The target is the putative lipid-transfer protein DIR1 from Arabidopsis thaliana: AIDLCGMSQDELNECKPAVSKENPTSPSQPCCTALQHADFACLCGYKNSPWLGSFGVDPELASALPKQCGLANAPTC

The starting binder is an antibody Fv: VH: QVQLQESGPGLVKPSQTLSLTCSFSGFSASDSLFVGGWIRQPSGKGLEWLAHIDGDDDKHYNPSLKSRLTISKDTSKNQVSLKITSVTAADTAVYFCAHLDVEHGAFAYWGQGTLVTVSS VL: DIQMTQSTSSLSASVGDRVTITCRASQSIELFLNWYQQKPGKAVKLLIYYASKLASGVPSRFSGSGSGTDYTLTISSLQQEDFATYFCQQDRTVELTFGQGTKLEIK

Folding the sequences together gives this model.
């Protein structure tokens, strides 16, 4: 299984609809649960990666996701 | 376990179209996190990126070769293909396919390469 | 287009040596730099990603460092299996480029 910044491939796929460039949705509860163990400093390092576009990820929605999940004191990039 | 295997013609005559296919196992080309790409290496020379295609079917090409390259994927066969038109001897190389590993954000999985020789 | 330069095309060393291989980008690539190892007849192997992070299954004698335009791959104690060609590659942009490679040979 993929483990990016503390998140498995299944967990990343669960969150993708909430950060998608096209037709984004509110984050699911499984996505928000997964974010509780994510390494946000690690995720911030990928903010400028060209691979975000290849994954269909909107970097602004990704940066806002912890707040949408109500995670207190989540760092901003 | 992710594995990649290139398939190609071995020998192509100048001015013809070179067609290459990469078969993936252990990861699905239909996955939204999929990225597959092609890199080549002329004998005794360095690596040259050619193209890559992602899960949303967005395509990116080496700008010096873009007019001659077409990348595509066939999700039902779990394959990525590359075509190079109007080949010359400069296109003689070993051609590798590669798969991006999301964990690394880099091409962590490569095929063994297939040699293509352009000769009359 | 970001050009990657490895100023040394070949390097001779002995088992046990500390070896450094350098890579320079034509503009800042902000740590979006990977290192690969190539041996004849073998699949290319990712060693280092994001300038300094060690890829899965890669021995700890390999390390990466650098910032901006200047990056270094270090092998702290060279082993027989480390004789290979090493390439840097930037992925700061979607138009990927590689260095020309540094061949590490037995002295």
């Amino acid at each position: 299984a993929i483990d990016l910044c503390g998140m498995s491939q299944d967990e990343l796929n669960e969150c993708k609809p909430a950060v998608s460039k096209e037709n984004p949705t509110s984050p699911s509860q499984p996505c928000c649960t997964a974010l509780q163990h994510a390494d946000f400093a690690c995720l911030c390092g990928y903010k400028n990666s060209p691979w975000l576009g290849s994954f269909g990820v909107d970097p602004e929605l990704a940066s806002a996701l912890p707040k949408q999940c109500g995670l207190a004191n989540a760092p901003t990039c | 376990q992710v594995q990649l295997q290139e398939s190609g013609p071995g020998l192509v005559k100048p001015s013809q179209t070179l067609s290459l296919t990469c078969s993936f196992s252990g990861f699905s080309a239909s996955d939204s996190l999929f990225v597959g790409g092609w890199i080549r290496q002329p004998s005794g020379k360095g690596l040259e990126w050619l193209a890559h295609i992602d899960g949303d079917d967005d395509k990116h090409y080496n700008p010096s070769l873009k007019s001659r390259l077409t990348i595509s994927k066939d999700t039902s066969k779990n394959q990525v293909s590359l075509k190079i038109t109007s080949v010359t001897a400069a296109d003689t190389a070993v051609y590798f396919c590669a798969h991006l590993d999301v964990e690394h954000g880099a091409f962590a999985y490569w095929g063994q390469g297939t040699l293509v020789t352009v000769s009359s | 287009d970001i050009q990657m330069t490895q100023s040394t095309s070949s390097l001779s060393a002995s088992v046990g040596d500390r070896v450094t291989i350098t890579c320079r980008a034509s503009q800042s690539i902000e740590l979006f730099l990977n290192w690969y190892q190539q041996k004849p007849g073998k699949a290319v192997k990712l060693l280092i990603y994001y300038a300094s992070k060690l890829a899965s299954g890669v021995p700890s004698r390999f390390s990466g460092s650098g910032s901006g335009t200047d990056y270094t791959l270090t092998i702290s104690s060279l082993q027989q299996e480390d004789f290979a060609t090493y390439f840097c590659q930037q992925d700061r942009t979607v138009e990927l480029t590689f260095g020309q490679g540094t061949k590490l040979e037995i002295k």

Binder residues carry the prefix H: (heavy chain) or L: (light chain) and are numbered sequentially along each chain; target residues have no prefix. The site spans helices and adjoining loops. W51 lies against H:H52, H:L100, H:F107, L:D91 and L:L96, while F55 meets H:L33, H:V35, H:L100 and H:V102. CDR-H1 hydrogen-bonds to Q9, N13 and K16. Nothing here is measured experimentally: all structures and effects on binding are computed.

The first mutant, V to I at position H:102, ranks slightly higher than the start. This CDR-H3 residue keeps its contacts with L4 and F55 and now reaches I2, so the extra methyl group probably extends the hydrophobic packing. The mutant becomes the template, the best design so far, on which further edits are made.

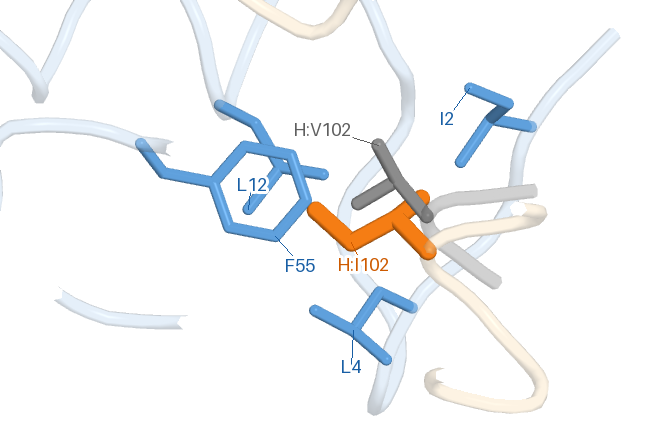
V to I at position H:102, with the old side chain in gray, the new one in orange and target residues I2, L4, L12 and F55 in blue. Each close-up shows one of several predicted models, with close polar atoms joined by dashes; the text counts only contacts that most of the models share.

F to Y at position L:32, in CDR-L1, is predicted to be damaging. The phenylalanine rests against N48 and S49. The mutant cannot be placed reliably on the target, so contacts do not explain the cost of the hydroxyl. The template is unchanged.

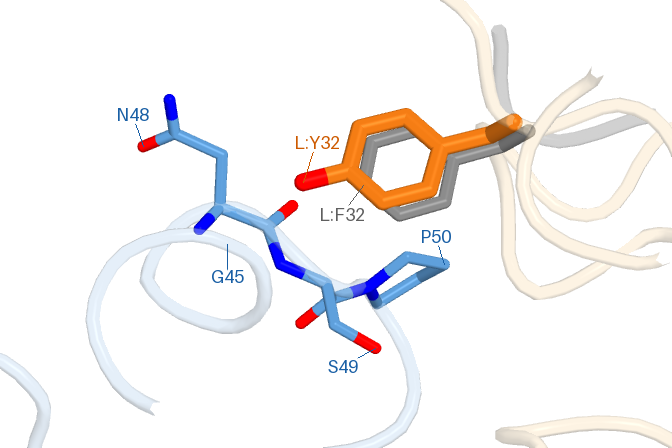
F to Y at position L:32, with target residues G45, N48, S49 and P50.

L to G at position H:33, in CDR-H1, leaves the ranking about the same. Packing against N13 and F55 gives way to a backbone hydrogen bond with S54. New polar contacts, including a salt bridge from H:D56 to K21, may offset the lost packing. The leucine stays.

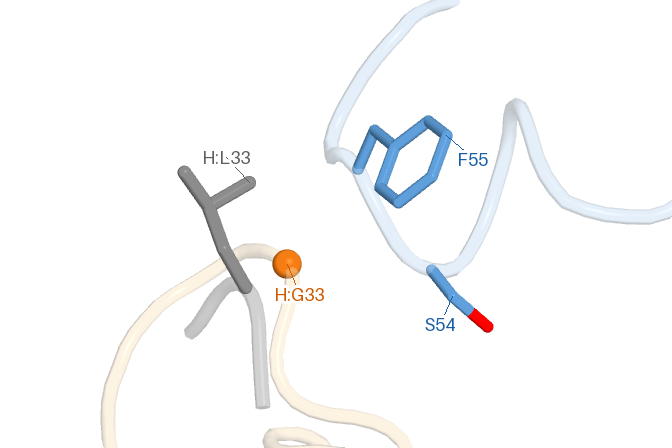
L to G at position H:33 near target residues S54 and F55, with the old binder laid onto the new pose.

Together, L to F at position H:33, I to L at position H:102 and T to S at position L:93 are expected to enhance affinity slightly. The larger H:F33 adds L12 and K16 to its contacts with N13 and F55. H:L102 trades I2 and L4 for L12 while keeping F55, and L:93 only grazes P50 before and after. Broader helix coverage may explain the gain, but no edit is isolated. All three enter the template.

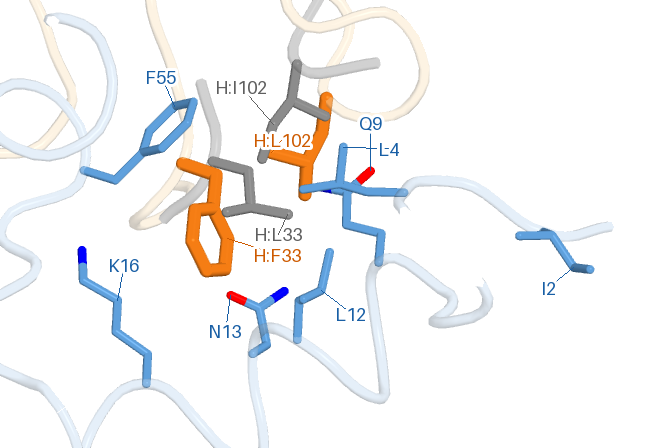
I to L at position H:102 and L to F at position H:33, with target residues including L4, L12, N13, K16 and F55.

L to N at position H:102 ranks lower and is dropped. Asparagine keeps L12, reaches I2 and hydrogen-bonds to Q9, but loses F55. The new bond apparently does not repay the cost of placing a polar amide among hydrophobic side chains.

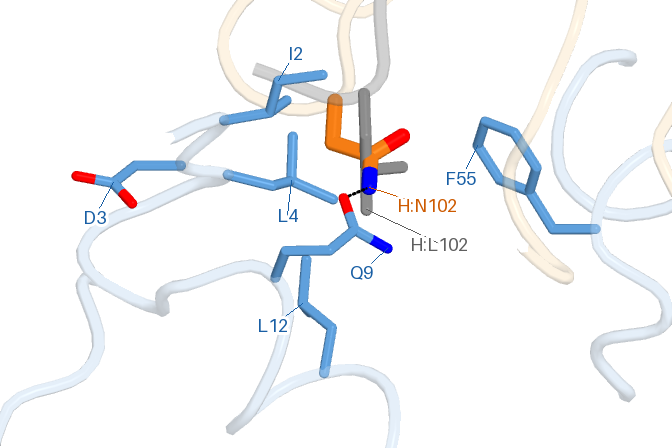
L to N at position H:102, with target residues I2, D3, L4, Q9, L12 and F55.

S to Y at position L:93 is predicted to be tolerated, without benefit. Either side chain merely brushes P50, suggesting that this CDR-L3 position is too peripheral for a ring to help. The template keeps serine.

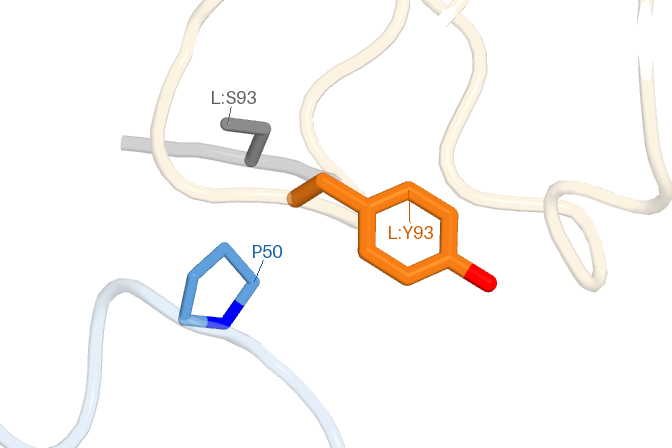
S to Y at position L:93, beside target residue P50.

A mutant combining F to G at position H:33, L to V at position H:102 and R to Y at position L:92 is expected to reduce affinity. In the template, both heavy-chain residues cover L12 and F55, whereas L:R92 hardly reaches N48 and P50. Loss of hydrophobic bulk is a plausible cause, though the mutant's binding geometry is too uncertain to show it. None of the edits is kept.

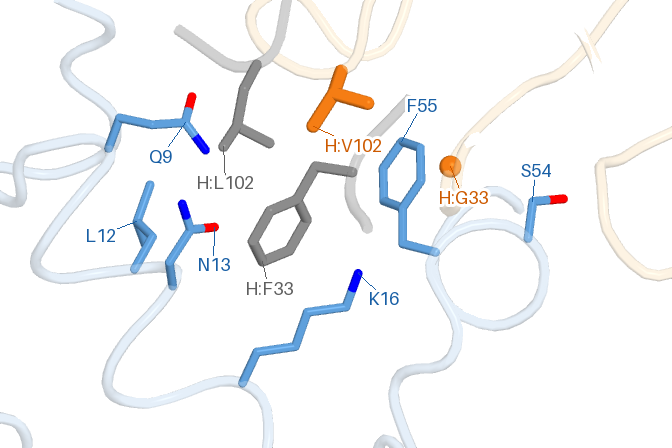
F to G at position H:33 and L to V at position H:102, with target residues including L12, N13, K16 and F55.

Pairing D to Y at position H:31 with L to F at position L:96 gives a similar rank. H:Y31 replaces a hydrogen bond to Q9 with packing against Q9 and L12, while L:F96 loses the leucine's hold on W51. The binder shifts, gaining backbone hydrogen bonds to A1 and I2 as H:V35 and H:H52 leave W51. These changes seem to cancel, and the template stands.

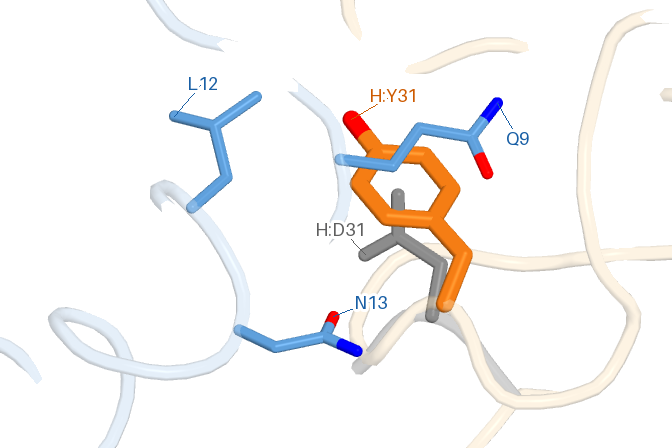
D to Y at position H:31 near target residues Q9, L12 and N13, with the old binder laid onto the new pose.

E to R at position H:103 is expected to leave affinity about unchanged. Glutamate only skims I2, D3 and L4; arginine forms a salt bridge with D3 and a hydrogen bond to the I2 backbone. However, CDR-H1 loses hydrogen bonds to Q9 and N13, which may offset the better charge match. The edit is not adopted.

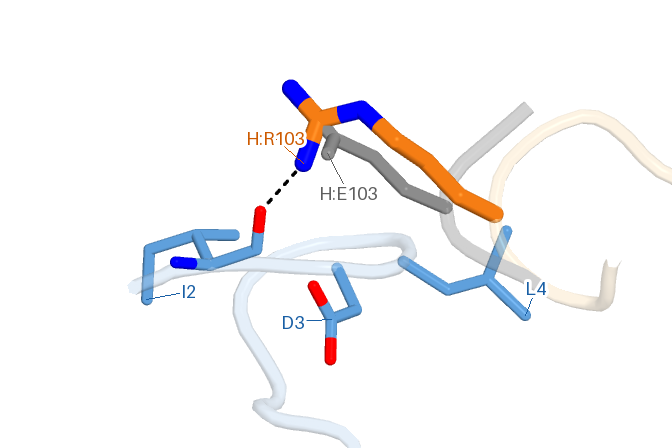
E to R at position H:103, with target residues I2, D3 and L4.

With F to S at position H:33 and D to T at position H:54, the design ranks lower. The edits remove the ring spanning L12, N13, K16 and F55 and alter a CDR-H2 residue lying against S54. No dependable pose emerges, and the two effects cannot be separated. Both edits are discarded.

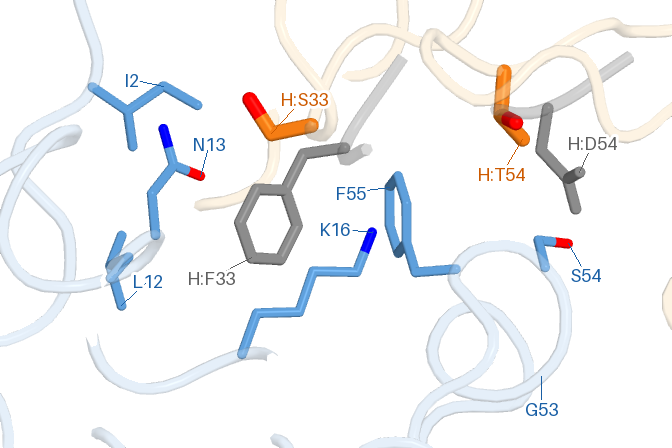
F to S at position H:33 and D to T at position H:54, with target residues including L12, N13, K16, S54 and F55.

On its own, F to G at position H:33 is predicted to be damaging. Glycine retains only a faint contact with F55, and neighbouring H:D31 and H:S32 lose hydrogen bonds to Q9, N13 and K16. Glycine is tolerated in place of leucine in an earlier template, so the ring may support this loop in a way that leucine does not. The phenylalanine stays.

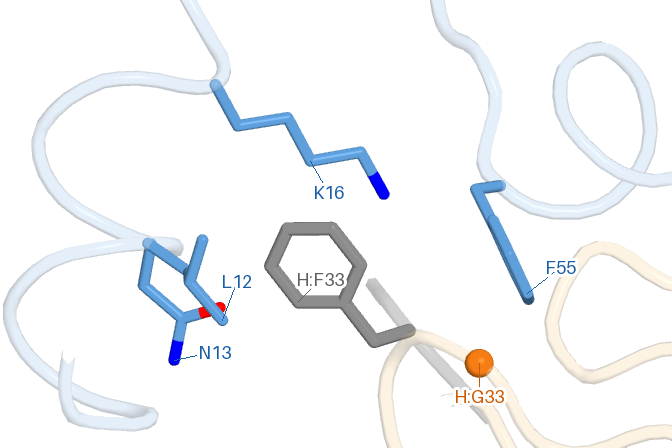
F to G at position H:33, with target residues L12, N13, K16 and F55.

G to L at position H:105 ranks far higher. The template's glycine scarcely contacts W51, whereas leucine nestles among L4, Y46, W51 and F55 and hydrogen-bonds to W51 through its backbone. The side chain appears to fill a hydrophobic pocket that glycine leaves empty. This mutant becomes the template.

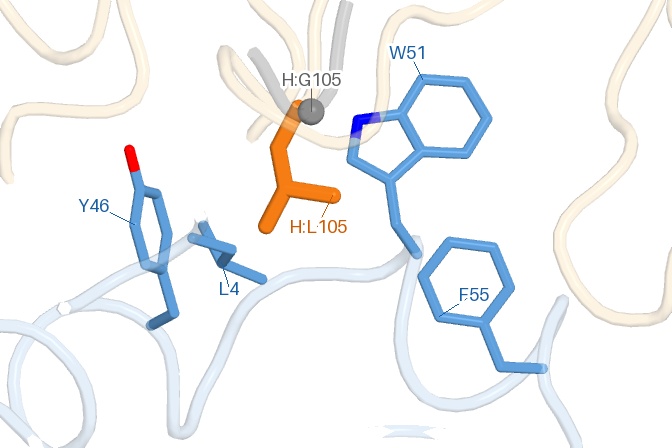
G to L at position H:105, with target residues L4, Y46, W51 and F55.

The combination of H to Y at position H:60, L to M at position H:105 and V to L at position L:94 is expected to reduce affinity. Methionine contacts the same pocket but lacks the backbone bond to W51. L:L94 adds W51 to its P50 contact, and H:Y60 just reaches S54. Elsewhere, H:L102 leaves L4 and L12, and H:E103 approaches the like-charged D3. These disturbances may outweigh the added contacts, though no single edit can be blamed. The template is retained.

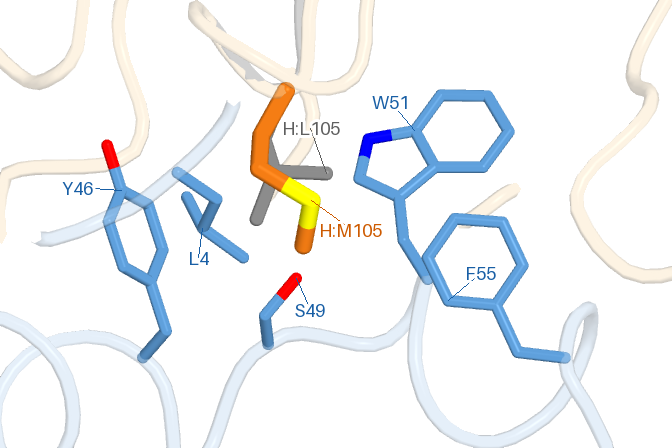
L to M at position H:105, with target residues L4, Y46, S49, W51 and F55.

Y to L at position L:50 and R to L at position L:92 are jointly predicted to be tolerated, with no gain. Their respective hydrogen bonds to the G45 and N48 backbones disappear, while L:L50 still meets Y46. Those bonds therefore seem dispensable. Neither edit is carried forward.

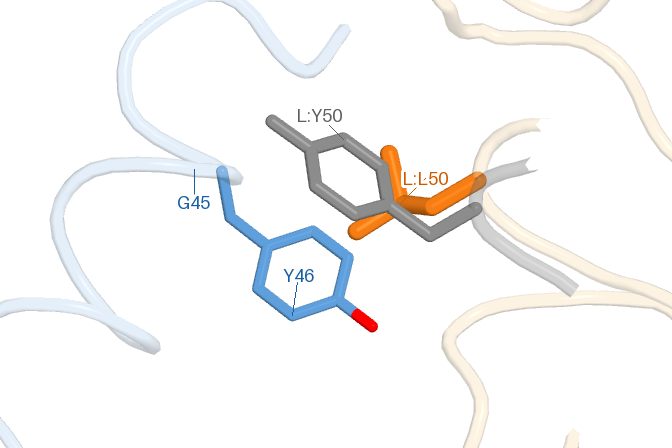
Y to L at position L:50, with target residues G45 and Y46.

D to A at position H:56, together with F to L at position L:32, is predicted to be slightly advantageous. H:A56 gives up a marginal contact with S54, and L:L32 keeps Y46 and S49 but releases N48, against which L:R92 now packs. H:S32 gains a hydrogen bond to K16. These small adjustments may help, but neither edit can be credited alone. Both join the template.

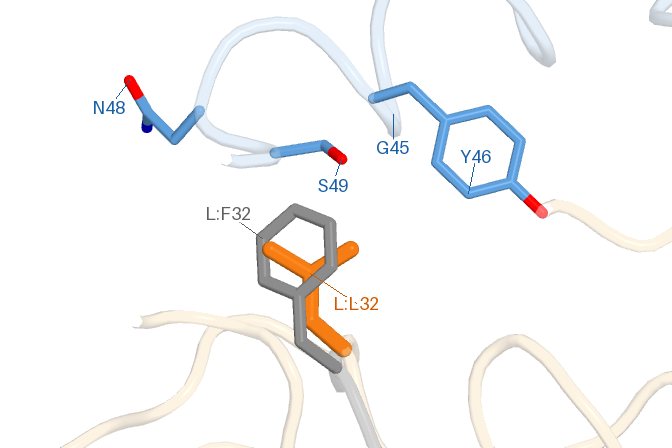
F to L at position L:32, with target residues G45, Y46, N48 and S49.

L to I at position H:105 ranks about level with the template. Both isomers contact Y46 and W51, with isoleucine reaching L4 instead of F55, suggesting that the pocket accepts either branching pattern. Leucine is retained.

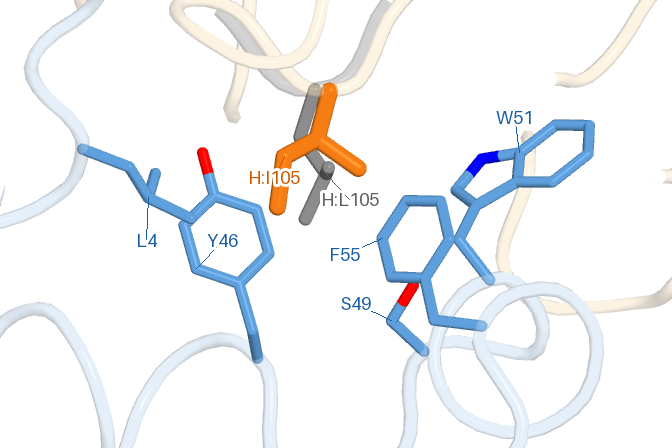
L to I at position H:105, with target residues L4, Y46, S49, W51 and F55.

The best design overall is this last template: VH: QVQLQESGPGLVKPSQTLSLTCSFSGFSASDSFFVGGWIRQPSGKGLEWLAHIDGADDKHYNPSLKSRLTISKDTSKNQVSLKITSVTAADTAVYFCAHLDLEHLAFAYWGQGTLVTVSS VL: DIQMTQSTSSLSASVGDRVTITCRASQSIELLLNWYQQKPGKAVKLLIYYASKLASGVPSRFSGSGSGTDYTLTISSLQQEDFATYFCQQDRSVELTFGQGTKLEIK

It differs from the start by H:F33, H:A56, H:L102, H:L105, L:L32 and L:S93. It ranks far higher than the start, and its interface is predicted with confidence.

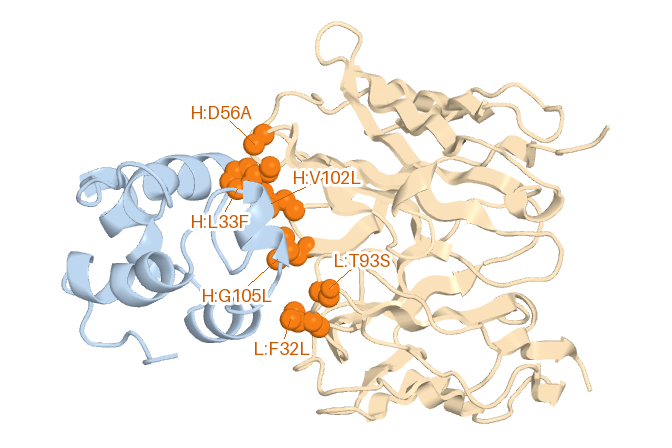
The final complex, with the target in pale blue, the binder in pale orange and side chains that differ from the start as orange spheres.

Against DIR1, the predictions favor hydrophobic coverage of the surface around W51 and F55. The clearest preference is for leucine or isoleucine at H:105, in the pocket lined by L4, Y46, W51 and F55. They also favor leucine or isoleucine at H:102 and phenylalanine at H:33, beside the hydrogen bonds from H:D31 and H:S32 to Q9, N13 and K16. H:H52, H:L100, H:F107, L:D91 and L:L96 surround W51 in both the starting and final designs, and L:32 accepts leucine or phenylalanine.

The predictions disfavor glycine at H:105, asparagine at H:102, tyrosine at L:32 and replacement of the H:33 ring with a very small residue. Extra bulk at the peripheral L:93 brings no predicted gain, nor do new polar contacts that come at the expense of existing packing and hydrogen bonds.